Shaping a nanobody against an HPS5-like beta-propeller protein

How do you grip a surface that mixes exposed backbone, hydrophobic side chains and flexible positive charges? Backbone needs hydrogen-bond partners, hydrophobic groups favor shelter from water, and charges are costly to bury alone. That is the problem posed by a site on our target, an HPS5-like beta-propeller domain-containing protein from Euteleostomi.

Here is the target sequence, which may be one domain of the protein: MASAPVIPDSYNHVLAEFECLDPLLSALRLDSSRLKCTCIAVSRRWIALGSSGGGLNLIQRDGWKQRLFLTHKEGAISRVACCLHDEDYVAVATSQGLVVVWELNQERRGKPERIYVSSEHKGRKVTALCWDTAALRVFVGDHVGKVSAIKINTSKQGKVKCRILQDKEVPRRCCVDSFFFIL

And here is the starting nanobody: EVQLVESGGGVVQPGGSLRLSCAASGFTFSDYDMYWYRQAAGIERELIASILVGGVTNYVDSVKGRFTISRDNSENTMYLQMNSLRAEDTGLYYCASETVYSYGGGRPKEYWGQGTLVTVSS

Co-folded model of the target and the binder:
Amino acid sequence: MASAPVIPDSYNHVLAEFECLDPLLSALRLDSSRLKCTCIAVSRRWIALGSSGGGLNLIQRDGWKQRLFLTHKEGAISRVACCLHDEDYVAVATSQGLVVVWELNQERRGKPERIYVSSEHKGRKVTALCWDTAALRVFVGDHVGKVSAIKINTSKQGKVKCRILQDKEVPRRCCVDSFFFIL
Amino acid sequence: EVQLVESGGGVVQPGGSLRLSCAASGFTFSDYDMYWYRQAAGIERELIASILVGGVTNYVDSVKGRFTISRDNSENTMYLQMNSLRAEDTGLYYCASETVYSYGGGRPKEYWGQGTLVTVSS
């Protein structure tokens, strides 16, 4: 049995921030009679926790000042992906195969808004959900190998467009924790 | 005061149709997702249909193609059109509402009606 790794003193700073996790622990109690966290995503600004009850909890990491709860009643949260280059966007997949793109509107103190709800994967298990590294575009893969891309257009109409990708178009890489394989 | 009031339940033969209504008051209806739940005797309440802000609908498999959820934001009313009813559709039908988000870490407030009974029997 290997000994535990030595934890540097800098990790004591991380542990001291544990007191700021009380809102996360409270959020886990709020999802159902049984607490079930089904997925997590972390970005510079957010810790995002998905639950079996369809709730997504977003906790702002800077000062732990703000907790935002986003509702999804169409099944458990099966995947969550924070857009790392524009943290006003979060993508969520539910267990019923729905994919929701949120615009959080946090810089304007506005209302979070579901700017797109995709049914392209309805009835199938979403197995990959990740943002393009530079574009406002999220890739979605399911268990039967269907892949789609949801592109957010910042034109004056603000249109969001989704299409199915051919195998050749599937990106080799996405964000850091992506499962889209090198093809 | 928030109120959700269901109506339109009743007794119907198998294969028949009913239209349920849920009249809402006391909140800005157009800002809320709306839901229909069903509870048969001895069974936990189950979500059967939803209609989101913006009009996206979802159904459980057992009612797909037979039930249609809709909403009229100008009348603050949600509907459930139930066709091709079966004995297993018998139960107490509830409407519910929830906001799409909340700040401060609290769970969004859920509002519930008292239910309307649907009985499918020959």

All the structures and binding outcomes here are computed, and none is measured. Each trial mutates the best design so far, the incumbent, and is judged against it.

Trial 1. Y101D makes predicted binding far weaker. Tyr101 sits in CDR3, the nanobody's third binding loop, and rests against the target's Leu68, Lys111 and Pro112. Aspartate might seem a fair partner for lysine, but it offers little nonpolar surface, and losing the ring is probably the cost. The variant has no reliable modelled pose, so we cannot read its new contacts. Tyrosine stays.

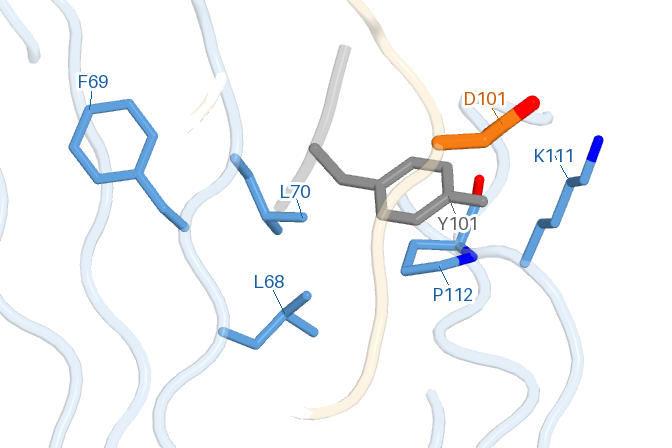
Y101D is overlaid on the earlier pose, with the old side chain gray, the new one orange, and target residues including Leu68, Lys111 and Pro112 blue. Only one of the repeated predictions is pictured each time, with dashes for its possible hydrogen bonds; the text follows the consensus of the predictions, so the two can differ.

Trial 2. With L52I+R107S, computed binding goes down. Leu52 in CDR2 leans on the target's Arg114, while Arg107 in CDR3 has no lasting contact with the target. Isoleucine branches closer to the backbone and may fit less well, but the variant's placement is uncertain and we cannot separate the mutations. Neither is kept.

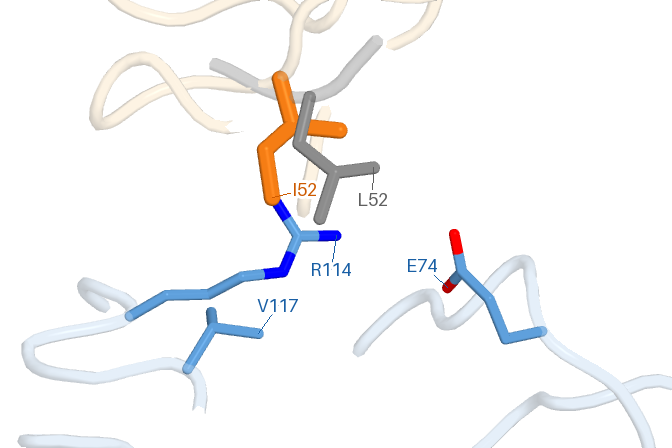
L52I is shown with target residues Glu74, Arg114 and Val117.

Trial 3. L52I+Y103D is predicted to destabilize the complex. Besides altering the contact with target Arg114, this removes a well-connected CDR3 ring. Tyr103 lies against the target's Leu68 and Pro112 and hydrogen-bonds to its Gln106 and the backbone of its Gly110. Aspartate seems too short to do all that, though no dependable pose emerges and either mutation could contribute. The incumbent stands.

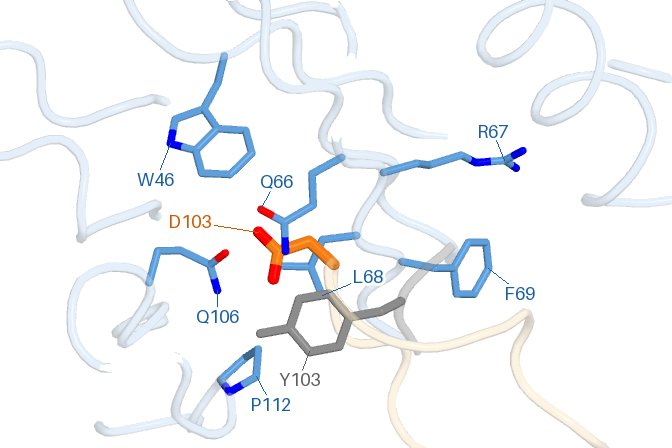
Y103D is overlaid on the earlier pose, among target residues including Leu68, Gln106 and Pro112.

Trial 4. R107Y gives weaker predicted binding. The nanobody's Arg107 has no steady partner on the target, and the tyrosine variant cannot be placed with confidence. Removing a positive charge might look helpful against a basic site, and the contacts do not explain the loss. We keep arginine.

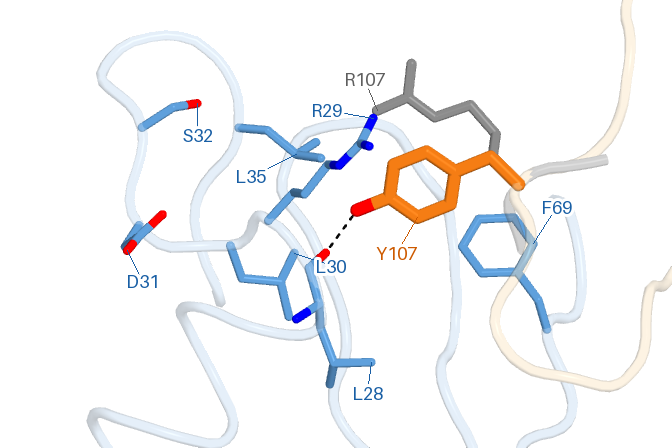
R107Y appears with target residues including Leu28, Arg29, Leu35 and Phe69.

Trial 5. S102L leaves computed binding about the same. This CDR3 position makes a backbone-to-backbone hydrogen bond with Phe69, on a target strand. Leucine preserves the bond and adds packing against Phe69. Meanwhile, the nanobody's Glu98 and Val100 lose their packing against target Thr71 and Arg114, respectively. Gain and loss may cancel, and serine stays.

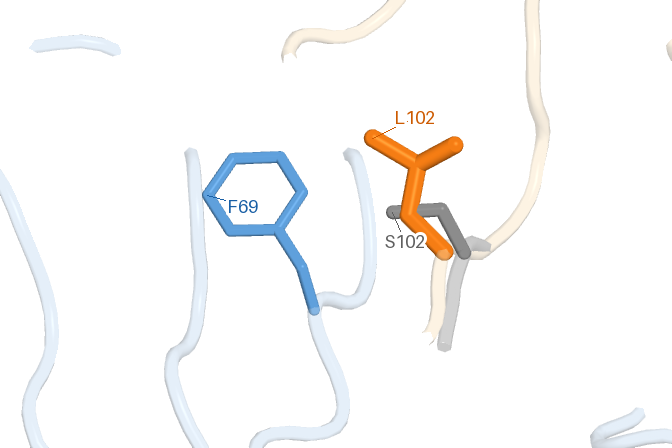
S102L is shown beside the target's Phe69.

Trial 6. Y103D, alone this time, weakens predicted binding. The variant has no trustworthy pose, but we learn that this mutation is unfavorable even without L52I. The likely reason is that tyrosine combines a ring to cover target Leu68 and Pro112 with the reach to hydrogen-bond to the neighboring loop. The starting design remains the incumbent.

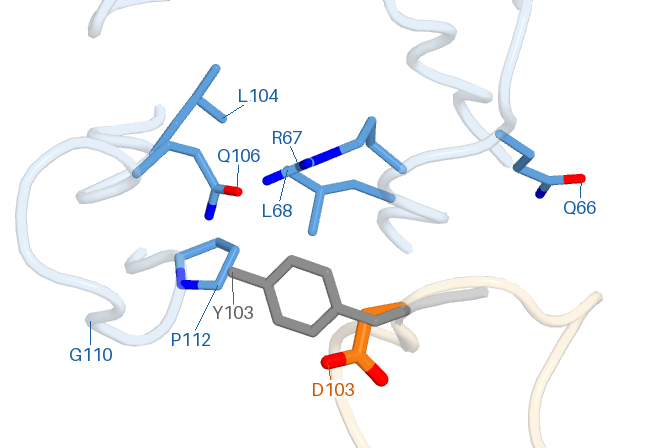
Y103D is shown with target residues including Leu68, Gln106, Gly110 and Pro112.

Trial 7. S102V is predicted to stabilize the complex. Valine keeps the backbone bond to target Phe69, and the nanobody's Glu98 and Val100 lose the same packing as with leucine, so the contacts alone do not explain the gain. One possibility is that valine, being beta-branched, favors the extended backbone needed for strand pairing more than serine or leucine does. S102V is carried forward.

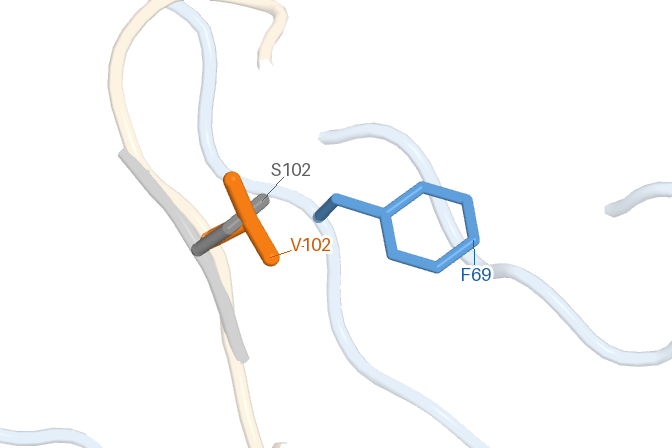
S102V is shown beside the target's Phe69.

Trial 8. With E98Q+G104D, both in CDR3, computed binding goes up. Asp104 retains glycine's backbone bond to target Arg67 and adds salt bridges to that residue and to target Arg109. Gln98 trades glutamate's salt bridge with target Lys73 for a hydrogen bond, and nestles against that lysine and target Thr71. Nearby, the nanobody's Tyr103 gains packing with target Arg109, while its Tyr101 loses packing with target Leu68. Pairing a carboxylate with two arginines is an attractive explanation, but the mutations arrive together, and both join the incumbent.

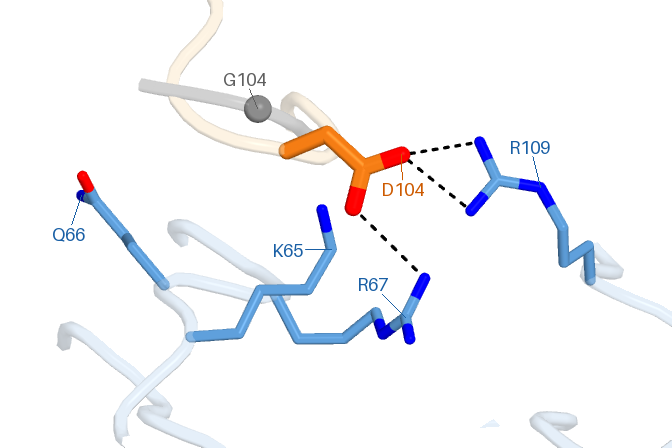
G104D appears with target residues Lys65, Gln66, Arg67 and Arg109.

Trial 9. D104S sends computed binding sharply down. Serine is small and polar, but has no charge to form salt bridges with target Arg67 and Arg109, and the variant finds no convincing pose. Since the nanobody's Gln98 is unchanged, this suggests that the carboxylate matters greatly, although it leaves open what E98Q contributes. Aspartate stays.

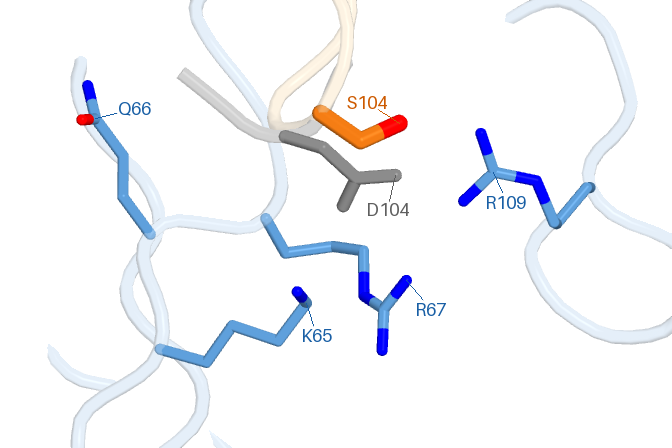
D104S is overlaid on the earlier pose, with target residues including Arg67 and Arg109.

Trial 10. V53E+Y101V is predicted to destabilize the complex severely. Val53 in CDR2 only grazes target Arg114, so glutamate could in principle find a charge partner there. Valine at 101, however, has much less reach than the ring that lies against target Lys111 and Pro112. Trial 1 makes that loss a suspect, but with two mutations and no reliable pose, we cannot assign blame. Both are dropped.

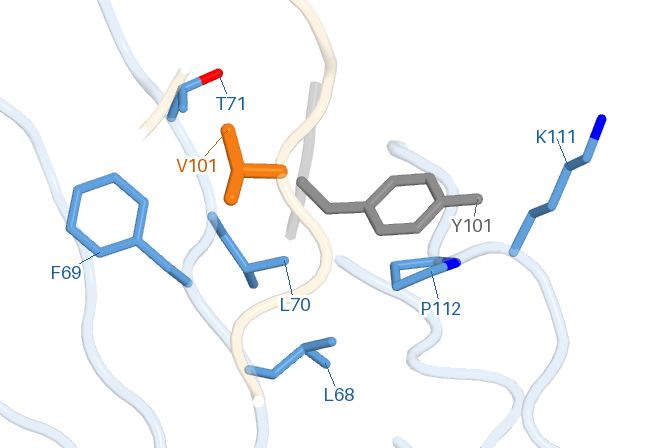
Y101V is overlaid on the earlier pose, with target residues including Leu68, Lys111 and Pro112.

Trial 11. For Y103S+E110W, predicted binding is much weaker. Ser103 merely brushes target Arg67 and Leu68, giving up tyrosine's broad packing and hydrogen bonds. Trp110, later in CDR3, rests on target Lys73 but cannot replace glutamate's salt bridge. The nanobody's Gln98 also loses its hold on that lysine, and its Asp104 loses the bridge to target Arg109. Both ends of the loop's contact network seem to suffer, and neither mutation is kept.

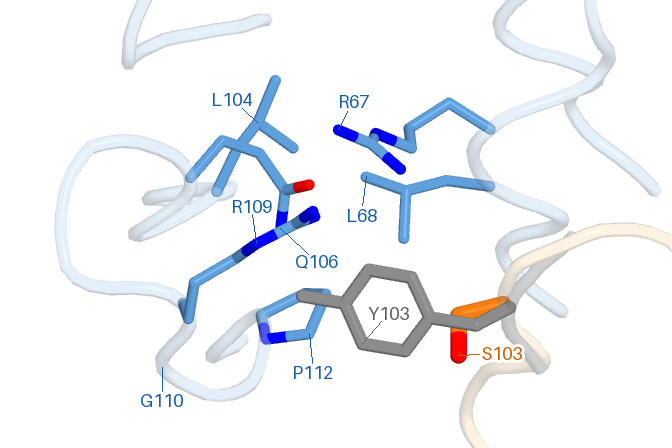
Y103S is shown with target residues including Arg67, Leu68, Gln106, Arg109 and Pro112.

Trial 12. Y101L takes computed binding far down. Leucine is hydrophobic, yet this variant cannot be positioned reliably either. Nonpolar character alone is apparently insufficient against target Lys111 and Pro112, which may prefer the flat face of tyrosine. The incumbent is unchanged.

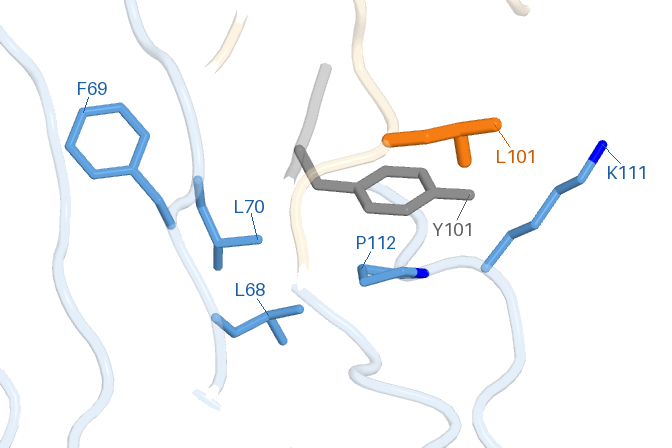
Y101L is overlaid on the earlier pose, near target residues including Lys111 and Pro112.

Trial 13. V56W makes predicted binding far weaker. Val56 in CDR2 meets Val117 on a target strand, one small hydrophobic side chain against another. The much larger indole may not fit, though without a credible pose, crowding is only an inference. We keep valine.

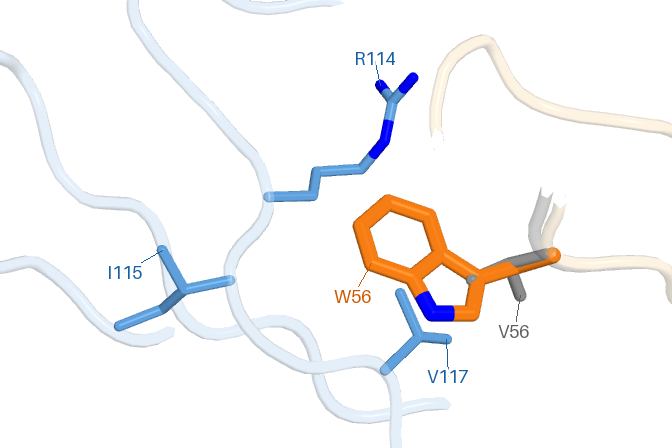
V56W is overlaid on the earlier pose, with target residues Arg114, Ile115 and Val117.

Trial 14. D31G+L52H is predicted to destabilize the complex greatly. Glycine removes the CDR1 carboxylate that pairs with target Lys111, and histidine puts a polar ring where leucine lies against target Arg114. Either could be costly, and the variant's pose is too uncertain to say more. Neither goes forward.

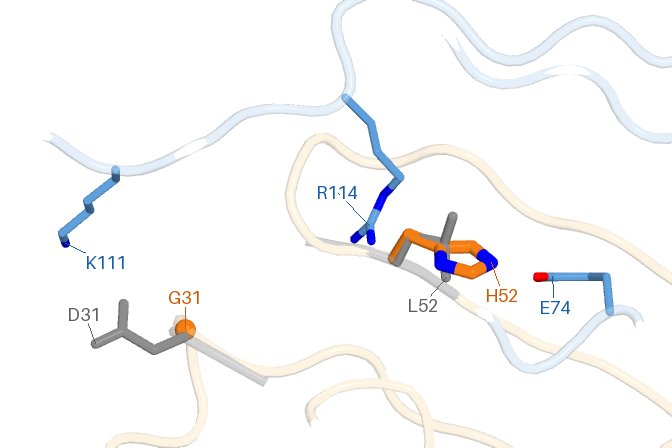
D31G+L52H is overlaid on the earlier pose, with target residues Glu74, Lys111 and Arg114.

Trial 15. With Y101W, computed binding goes down steeply. Tryptophan still lies against target Lys111 and Pro112, while the hydrogen bond from the nanobody's Gln98 to target Lys73 disappears. The larger ring may shift the loop, but the contacts do not fully explain so large a drop. Tyrosine stays.

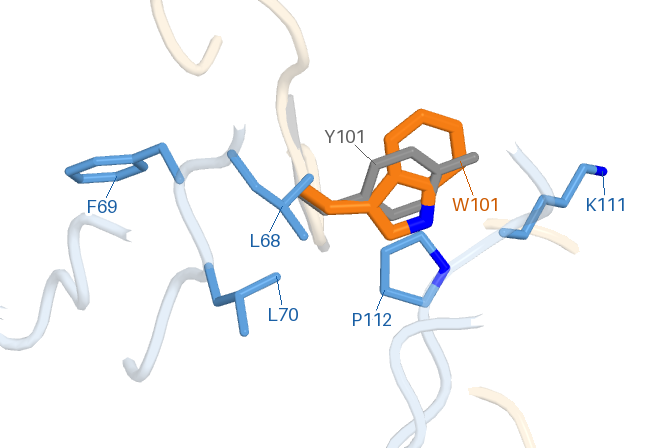
Y101W is shown with target residues including Leu68, Lys111 and Pro112.

The best design overall is therefore the one from trial 8, carrying E98Q+S102V+G104D. Its predicted binding is far stronger than the starting design's, and its interface is modelled with moderate confidence.

Here is its sequence: EVQLVESGGGVVQPGGSLRLSCAASGFTFSDYDMYWYRQAAGIERELIASILVGGVTNYVDSVKGRFTISRDNSENTMYLQMNSLRAEDTGLYYCASQTVYVYDGGRPKEYWGQGTLVTVSS

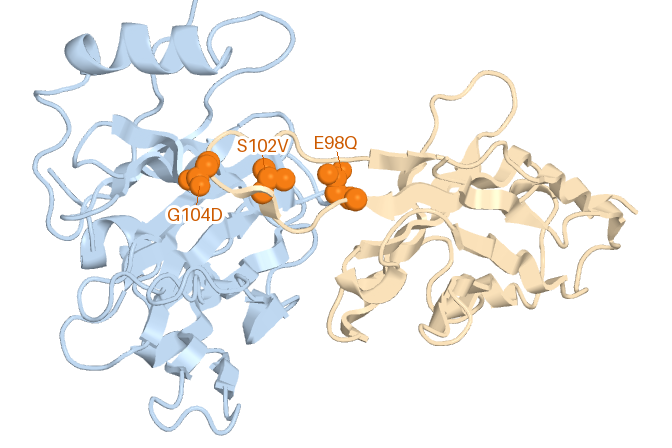
The whole final complex has the target in pale blue and the nanobody in pale orange, with side chains that differ from the start as orange spheres.

So what does this target want? The predictions favor a CDR3 whose backbone at 100, 102 and 104 pairs with target Thr71, Phe69 and Arg67, with valine preferred at 102. They favor tyrosine at 101, against target Lys111 and Pro112, and tyrosine at 103, for both packing and hydrogen bonding. At 104 they favor aspartate, reaching target Arg67 and Arg109, alongside a glutamine at 98 whose separate value is untested.

Around that core, the favored design sets its Asp31, Asp33 and Glu110 opposite target Lys111, Arg114 and Lys73, and keeps the aliphatic Leu52 and Val56, although only Val56 among these is tested alone. The predictions argue against replacing either tyrosine, even with tryptophan at 101, against removing the charge at 104, and against a bulky ring at 56. They also caution that a residue with no steady contact, such as the nanobody's Arg107, is not necessarily free to change.